The starting design is a 66-residue minibinder that lays two helices against the ribosomal protein eL22 from Sar.

Target: MALFKKKGHGPQKKVNLKFSIDCGKVVEDKVLIMRDFEKYLRERIKVEGKKGNLGTAVNLSSSASAINLHSEIPFSKRYLKYFTKKYLKKVKIAEYLRVVATEKSKYELKYLKIHNDEEEEEA

Starting binder: QSYQEKAAEQLRRIMKLVKAEIKEEIKRVKKEYKEKGLPPLSKDEIDRVRNPFQARKMEEYIKQNQ

Co-folded model of the target and the binder:
Amino acid sequence: MALFKKKGHGPQKKVNLKFSIDCGKVVEDKVLIMRDFEKYLRERIKVEGKKGNLGTAVNLSSSASAINLHSEIPFSKRYLKYFTKKYLKKVKIAEYLRVVATEKSKYELKYLKIHNDEEEEEA
Amino acid sequence: QSYQEKAAEQLRRIMKLVKAEIKEEIKRVKKEYKEKGLPPLSKDEIDRVRNPFQARKMEEYIKQNQ
């Protein structure tokens, strides 16, 4: 059993995680307002149990068409998806959009396929 | 009403129109198959009709509202 170093070991673990959410299509279509989405994520994402303060270990930014997140501490890609879906529900567009994992560290917002199972075969 | 709320309302209206057009397009293609004596559309065949049709109609309605 190894002893801890004098200065604690938690802050000593550094990672370099980069995630992004490509919102290009929905922003171009004026369906999503990027500034509002980034603000929501910044306010809702918890780091070390605290909302609204990402600290220095997690950096959230946006371009005109994408959310970018860099983390020096462990951070879940699924956690990012979770809050993205919550935002879409909050602004009442979740019925029309899906959050798709397009690459290992990337999501994309796409329109849902519209299925119409109702039909009148005898009319 | 915020910009995001207005955008959501507009998208809801567009999606409602597109859904109605998809319903009519699938109905039209099914009728065409029946007239030609072809088997009923499979799930995959319906998707091959619906997916590009939806993309075109979404683009059309969104452009009209820009």
């Amino acid at each position: 059993m190894a002893l801890f170093k004098k200065k604690g070991h938690g802050p000593q673990k550094k990672v370099n995680l980069k995630f992004s959410i490509d919102c290009g299509k929905v922003v171009e279509d004026k369906v999503l307002i990027m500034r509002d989405f980034e603000k929501y994520l910044r306010e809702r994402i918890k780091v070390e149990g605290k909302k609204g303060n990402l600290g220095t270990a997690v950096n959230l930014s946006s371009s005109a068409s994408a959310i970018n997140l860099h983390s020096e501490i462990p951070f879940s890609k699924r956690y990012l998806k979770y809050f993205t879906k919550k935002y879409l529900k909050k602004v009442k567009i979740a019925e029309y959009l899906r959050v798709v994992a397009t690459e290992k560290s990337k999501y994309e917002l796409k329109y849902l396929k519209i299925h119409n199972d109702e039909e009148e075969e005898e009319a | 009403q915020s910009y995001q709320e207005k955008a959501a309302e507009q998208l809801r209206r567009i999606m409602k129109l597109v859904k109605a057009e998809i319903k009519e397009e699938i109905k039209r293609v099914k009728k065409e198959y029946k007239e030609k004596g072809l088997p009923p559309l499979s799930k995959d065949e319906i998707d091959r009709v619906r997916n590009p049709f939806q993309a075109r109609k979404m683009e059309e309605y969104i452009k009209q509202n820009q």

Helix 1 runs from the target's Val31 and Ile33 past Tyr96 to Ile114, while helix 2 meets target Asp29 and Tyr111. The binder's Gln4 and Gln54 hydrogen-bond to target backbone. All structures and binding outcomes here are predictions, with no measurements behind them. Each step modifies the reference, the best design so far.

## Step 1

Binder Ile26 has no stable contact, and the terminal Gln66 rests on target Lys30. What does Ile26Phe + Gln66Leu do?

Result: Predicted binding is essentially unchanged, and the reference stays. Phe26 only grazes target Asn116, and Leu66 target Asp29, probably burying little surface.

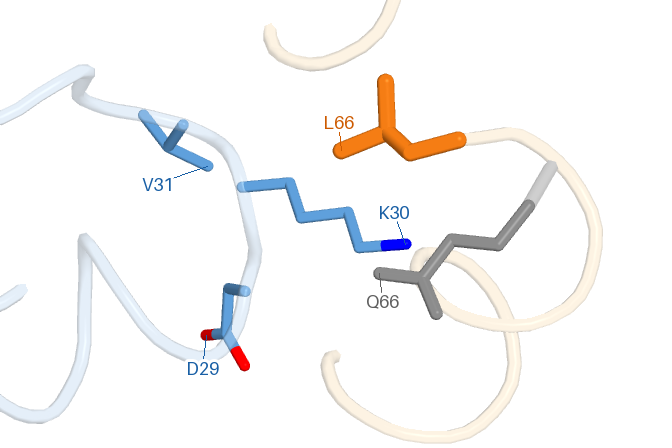
Gln66Leu near target Asp29, Lys30 and Val31, with the old binder overlaid on the new pose (old side chain gray, new orange, target blue). Only one of the repeated predictions is pictured each time, with dashes for its possible hydrogen bonds; the text counts only contacts that most of the models share.

## Step 2

In helix 1, Arg12 lies against target Tyr96 and Ile22 against target Ile114. How does Arg12Leu + Ile22Thr fare?

Result: It is strongly disfavored by the calculation. No reliable pose emerges, so contacts cannot explain the loss.

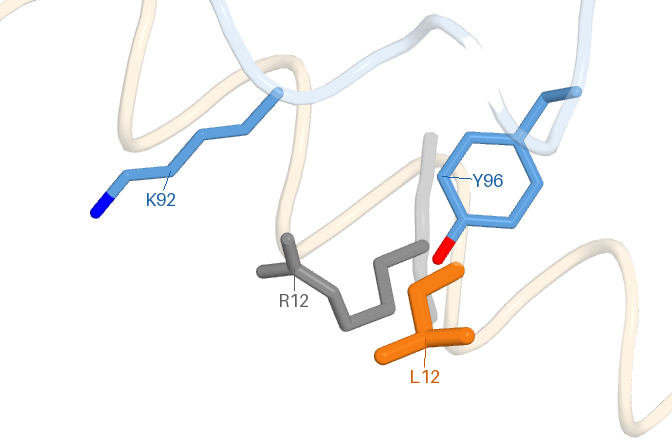
Arg12Leu with target Lys92 and Tyr96.

## Step 3

Binder Gln4 hydrogen-bonds to the backbone of target Val31 and Ile33, and Met15 touches target Tyr96 and Ile114. What follows from Gln4Phe + Met15Leu?

Result: Predicted binding is far weaker, with no dependable pose. Phenylalanine lacks glutamine's hydrogen-bonding amide, a plausible cause, though Leu15 may contribute.

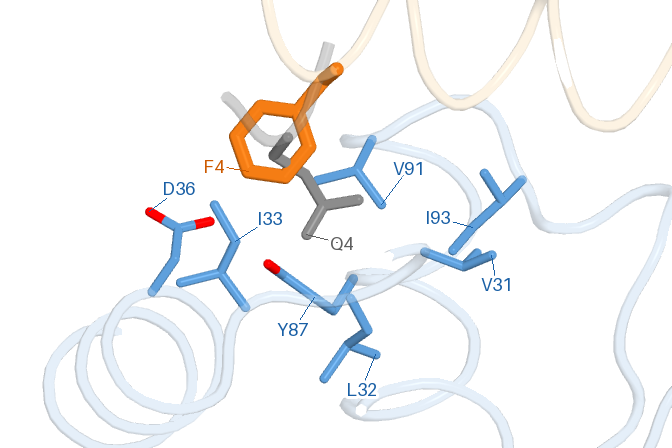
Gln4Phe with target Val31, Ile33 and Val91.

## Step 4

Gln4Asp + Ile22Leu alters that same glutamine and a binder contact with target Ile114. What happens?

Result: The pair is predicted to destabilize the complex greatly, leaving its geometry uncertain. Aspartate is shorter and cannot donate hydrogen bonds, which may matter, but its effect is not separated from Leu22's.

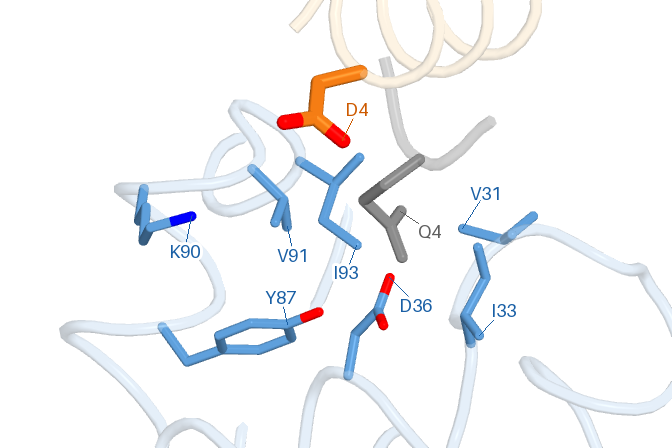
Gln4Asp with target Val31, Ile33 and Asp36.

## Step 5

Binder Met15 touches target Tyr96 and Ile114, Lys27 has no lasting partner, and Ile62 in helix 2 meets target Asp29. How does Met15Phe + Lys27Arg + Ile62Phe compare?

Result: It is predicted to bind better and becomes the reference. Both phenylalanines keep the old contacts and reach target Tyr111, as binder Leu11 now does; Phe62 also meets target Val31. Arg27 stays unengaged. The rings probably fill out a hydrophobic patch, though no substitution is tested alone.

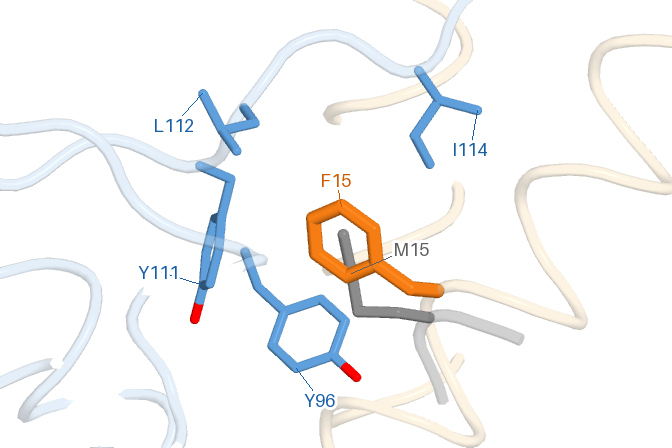
Met15Phe with target Tyr96, Tyr111 and Ile114.

## Step 6

Binder Arg12 leans on target Tyr96, and Phe62 on target Asp29, Val31 and Tyr111. What is the effect of Arg12Phe + Phe62Lys?

Result: Predicted binding is weaker. Lys62 forms a salt bridge with target Asp29 but leaves Val31 and Tyr111 and approaches the target's positive Lys25. Phe12 hardly reaches target Tyr96. The ion pair seemingly cannot repay the lost packing.

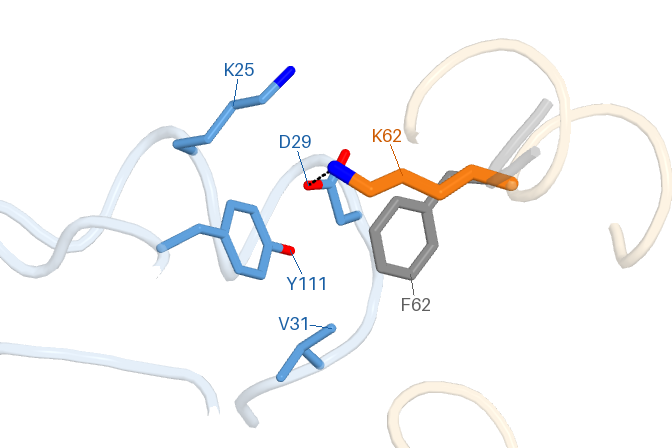
Phe62Lys with target Lys25, Asp29, Val31 and Tyr111.

## Step 7

Binder Phe15 contacts target Tyr96, Tyr111 and Ile114, while Gln54 hydrogen-bonds to the backbone of target Leu112 and Ile114. How does Phe15Ile + Gln54Tyr do?

Result: The calculation heavily disfavors it and finds no trustworthy pose. Losing the ring, the amide or both could be responsible.

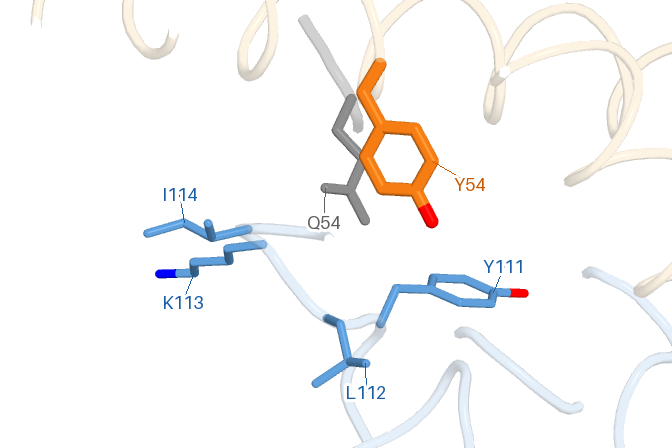
Gln54Tyr with target Leu112, Lys113 and Ile114.

## Step 8

Binder Leu11 sits among target Val31, Ile93, Tyr96 and Tyr111, with Phe15 a turn along and Lys19 on target Ile114. What about Leu11Asp + Phe15Leu + Lys19Tyr?

Result: The variant is predicted to bind far worse and cannot be placed reliably. Burying Asp11's charge among hydrophobic groups is a likely cost, among several possibilities.

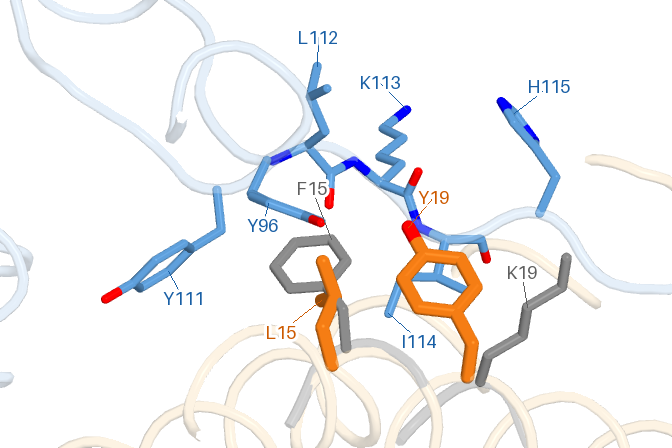
Lys19Tyr and Phe15Leu overlaid on the earlier design's pose, with target Tyr96, Tyr111 and Ile114.

## Step 9

Binder Arg12 contacts target Tyr96, and Lys23 skims target Asp117. Where does Arg12Pro + Lys23Glu lead?

Result: Predicted binding stays about level, so the reference stands. Pro12 still touches target Tyr96, despite proline's tendency to disturb helices, and Glu23 meets target Asn116. Binder Lys30 pairs with target Glu118 while Leu11 loses target Tyr111, so gains and losses may cancel.

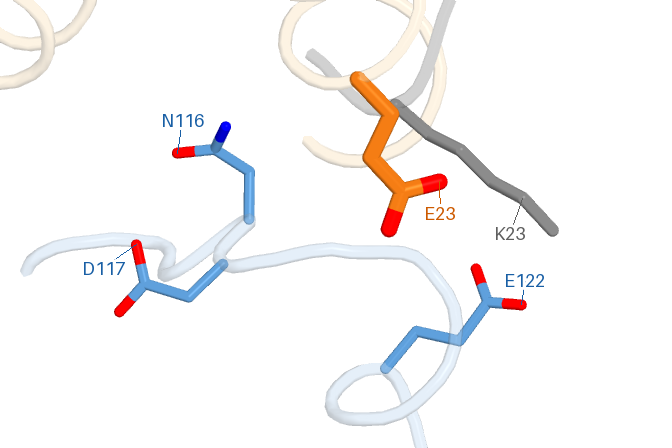
Lys23Glu with target Asn116, Asp117 and Glu122.

## Step 10

Binder Ala7 rests on target Val31 and Arg12 on target Tyr96, while Asp47 has no regular partner. What does Ala7Gly + Arg12Asn + Asp47Glu bring?

Result: It is predicted to destabilize the complex. Asn12 hydrogen-bonds to target Tyr96, but Gly7 only brushes target Lys30 and Val31, and Glu47 scarcely reaches target His115. Glycine may cost both packing and helix stability.

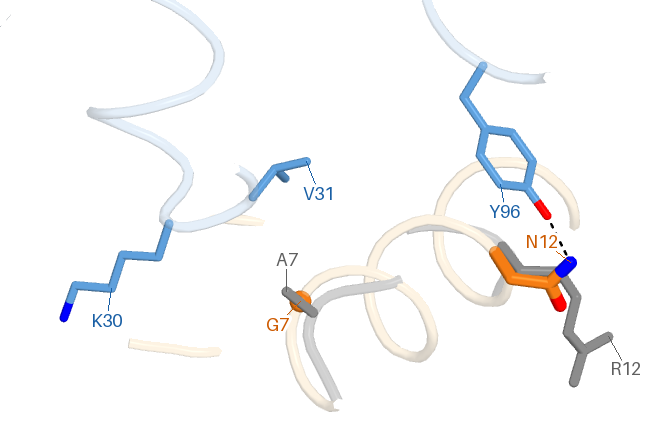
Ala7Gly and Arg12Asn with target Lys30, Val31 and Tyr96.

## Step 11

Binder Phe15 spans target Tyr96, Tyr111 and Ile114, and Lys19 also touches Ile114. How does Phe15Met + Lys19Leu compare?

Result: Predicted binding is much weaker. Leu19 keeps target Ile114, but binder Met15, Leu11 and Phe62 all lack contact with target Tyr111. The ring at 15 may organize this cluster, although Leu19 could share the blame.

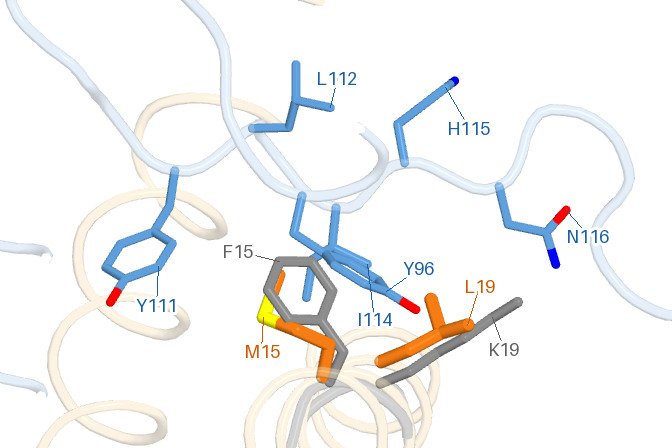
Phe15Met and Lys19Leu with target Tyr96, Tyr111 and Ile114.

## Step 12

Binder Arg12 and Val18 touch target Tyr96 and Ile114, respectively. What comes of Arg12Val + Val18Leu?

Result: The calculation disfavors the pair. Both positions keep their partners, and binder Leu11 loses target Tyr111. The contacts offer little further explanation.

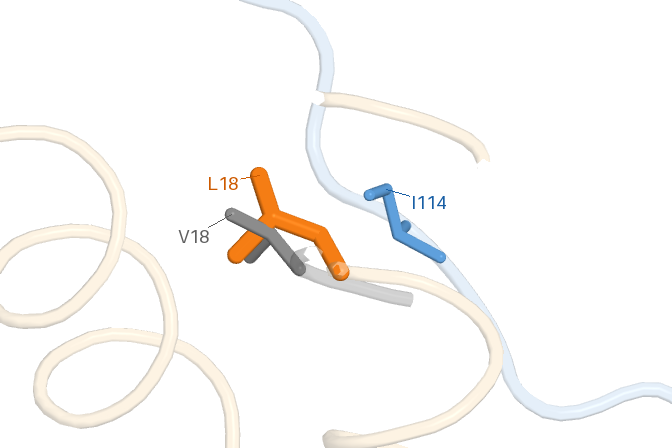
Val18Leu with target Ile114.

## Step 13

Binder Ala7, Leu11 and Phe62 surround target Val31, and the latter two also touch target Tyr111. How does Ala7Ile + Leu11Phe + Phe62Leu fare?

Result: It is predicted to bind much worse. Ile7 adds target Ile33, but Phe11 loses target Ile93, Leu62 retains only target Asp29, and Phe15 parts from target Tyr111. Shape appears to matter here as well as hydrophobicity.

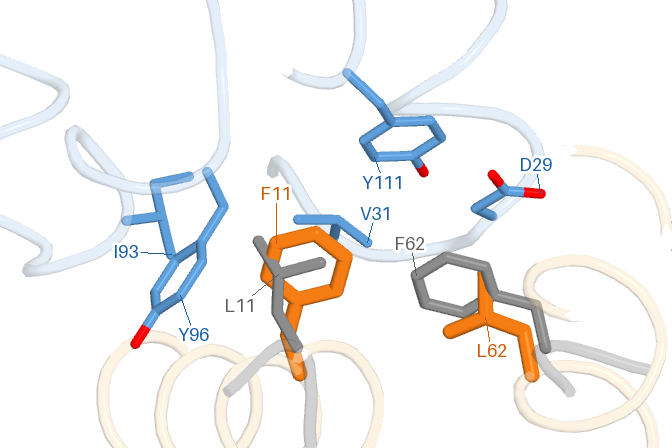
Leu11Phe and Phe62Leu with target Val31, Ile93, Tyr96 and Tyr111.

## Step 14

Binder Tyr3 touches target Ile33, Ile22 touches target Ile114, and Arg50 skirts target Lys113 to Asn116. What does Tyr3Asp + Ile22Gln + Arg50His do?

Result: The calculation sees little difference, and the reference is kept. Gln22 holds target Ile114 and hydrogen-bonds to target Asn116, which His50 also contacts. Asp3 nearly loses target Ile33, perhaps offsetting those gains.

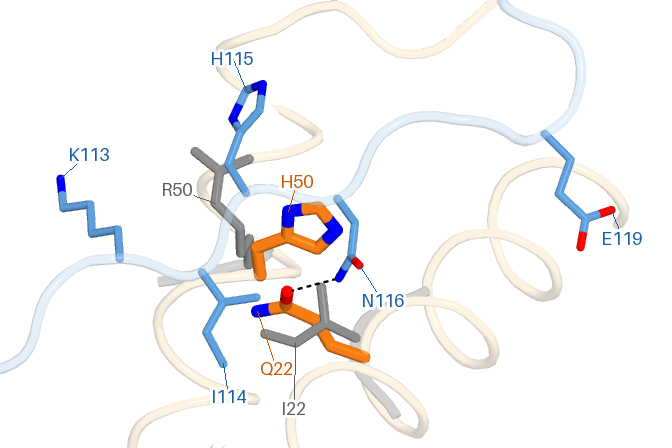
Arg50His and Ile22Gln with target Ile114, His115 and Asn116.

## Step 15

Binder Tyr3 lies on target Ile33, and Arg12 on target Tyr96. What is the outcome of Tyr3Glu + Arg12Lys?

Result: The pair is predicted to stabilize the complex and becomes the reference. Glu3 keeps target Ile33 and adds a salt bridge to target Arg35, while Lys12 stays on target Tyr96. Glutamate's length probably allows a reach that aspartate lacked, though Lys12 may also help.

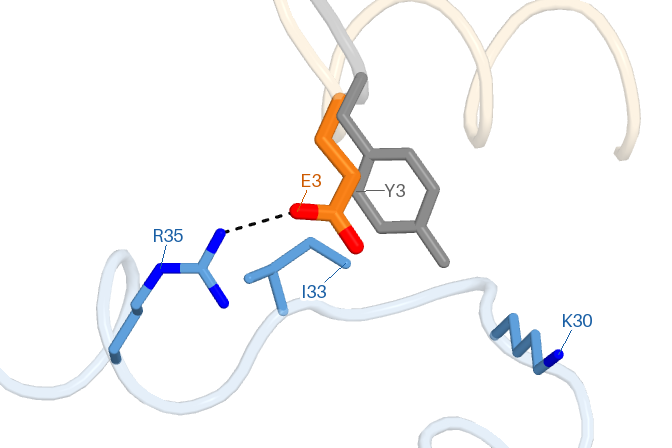
Tyr3Glu with target Lys30, Ile33 and Arg35.

## Step 16

Binder Lys6, Lys30 and Phe53 make no persistent target contact. What does Lys6Arg + Lys30Arg + Phe53Val change?

Result: Predicted binding is much the same, and the reference remains. Of the new residues only Arg30 finds a partner, target Glu121, suggesting that these positions are peripheral.

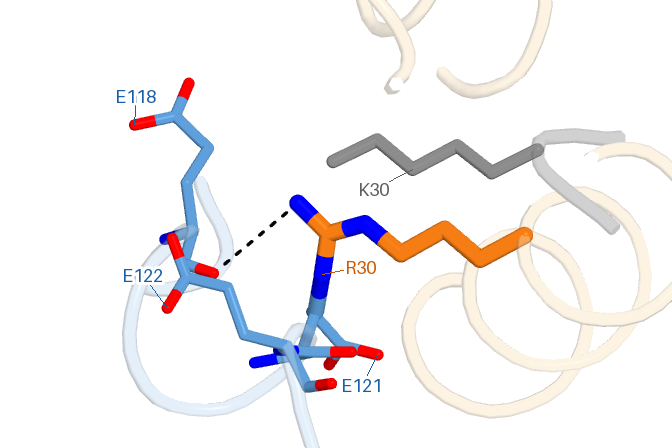
Binder Lys30Arg with target Glu118, Glu121 and Glu122.

## What the target wants

The best design comes from step 15 and carries Tyr3Glu + Arg12Lys + Met15Phe + Lys27Arg + Ile62Phe. It is predicted to bind better than the start, with a confidently modelled interface.

Final binder: QSEQEKAAEQLKRIFKLVKAEIKEEIRRVKKEYKEKGLPPLSKDEIDRVRNPFQARKMEEYFKQNQ

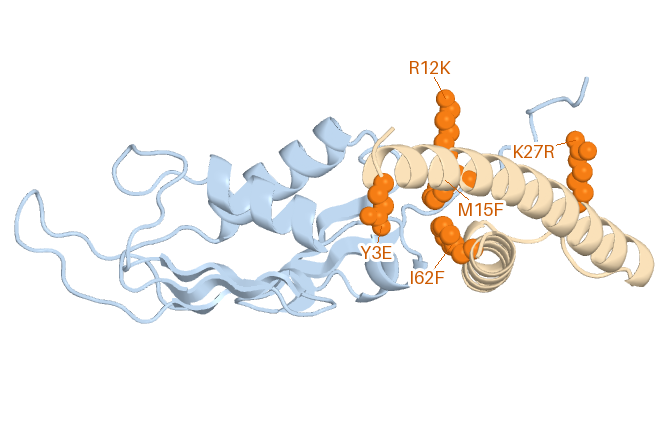
The final complex, with the target pale blue, the binder pale orange and side chains that differ from the start as orange spheres.

The predictions favor a closely fitted hydrophobic core: binder Leu11, Phe15 and Phe62, with small Ala7 and Val18 alongside, covering target Val31, Ile93, Tyr96, Tyr111 and Ile114. They favor keeping binder Gln4 and Gln54, which hydrogen-bond to target backbone on either side. At the rim, the preferred design has Glu3 reaching target Arg35 and Lys12 on target Tyr96, and it retains Lys19 beside target Ile114.

Because substitutions came in groups, the cautions are inferences. The calculations argue against replacing either glutamine, removing the rings at binder positions 15 and 62, putting charge or extra bulk at 11, or trading core packing for a salt bridge.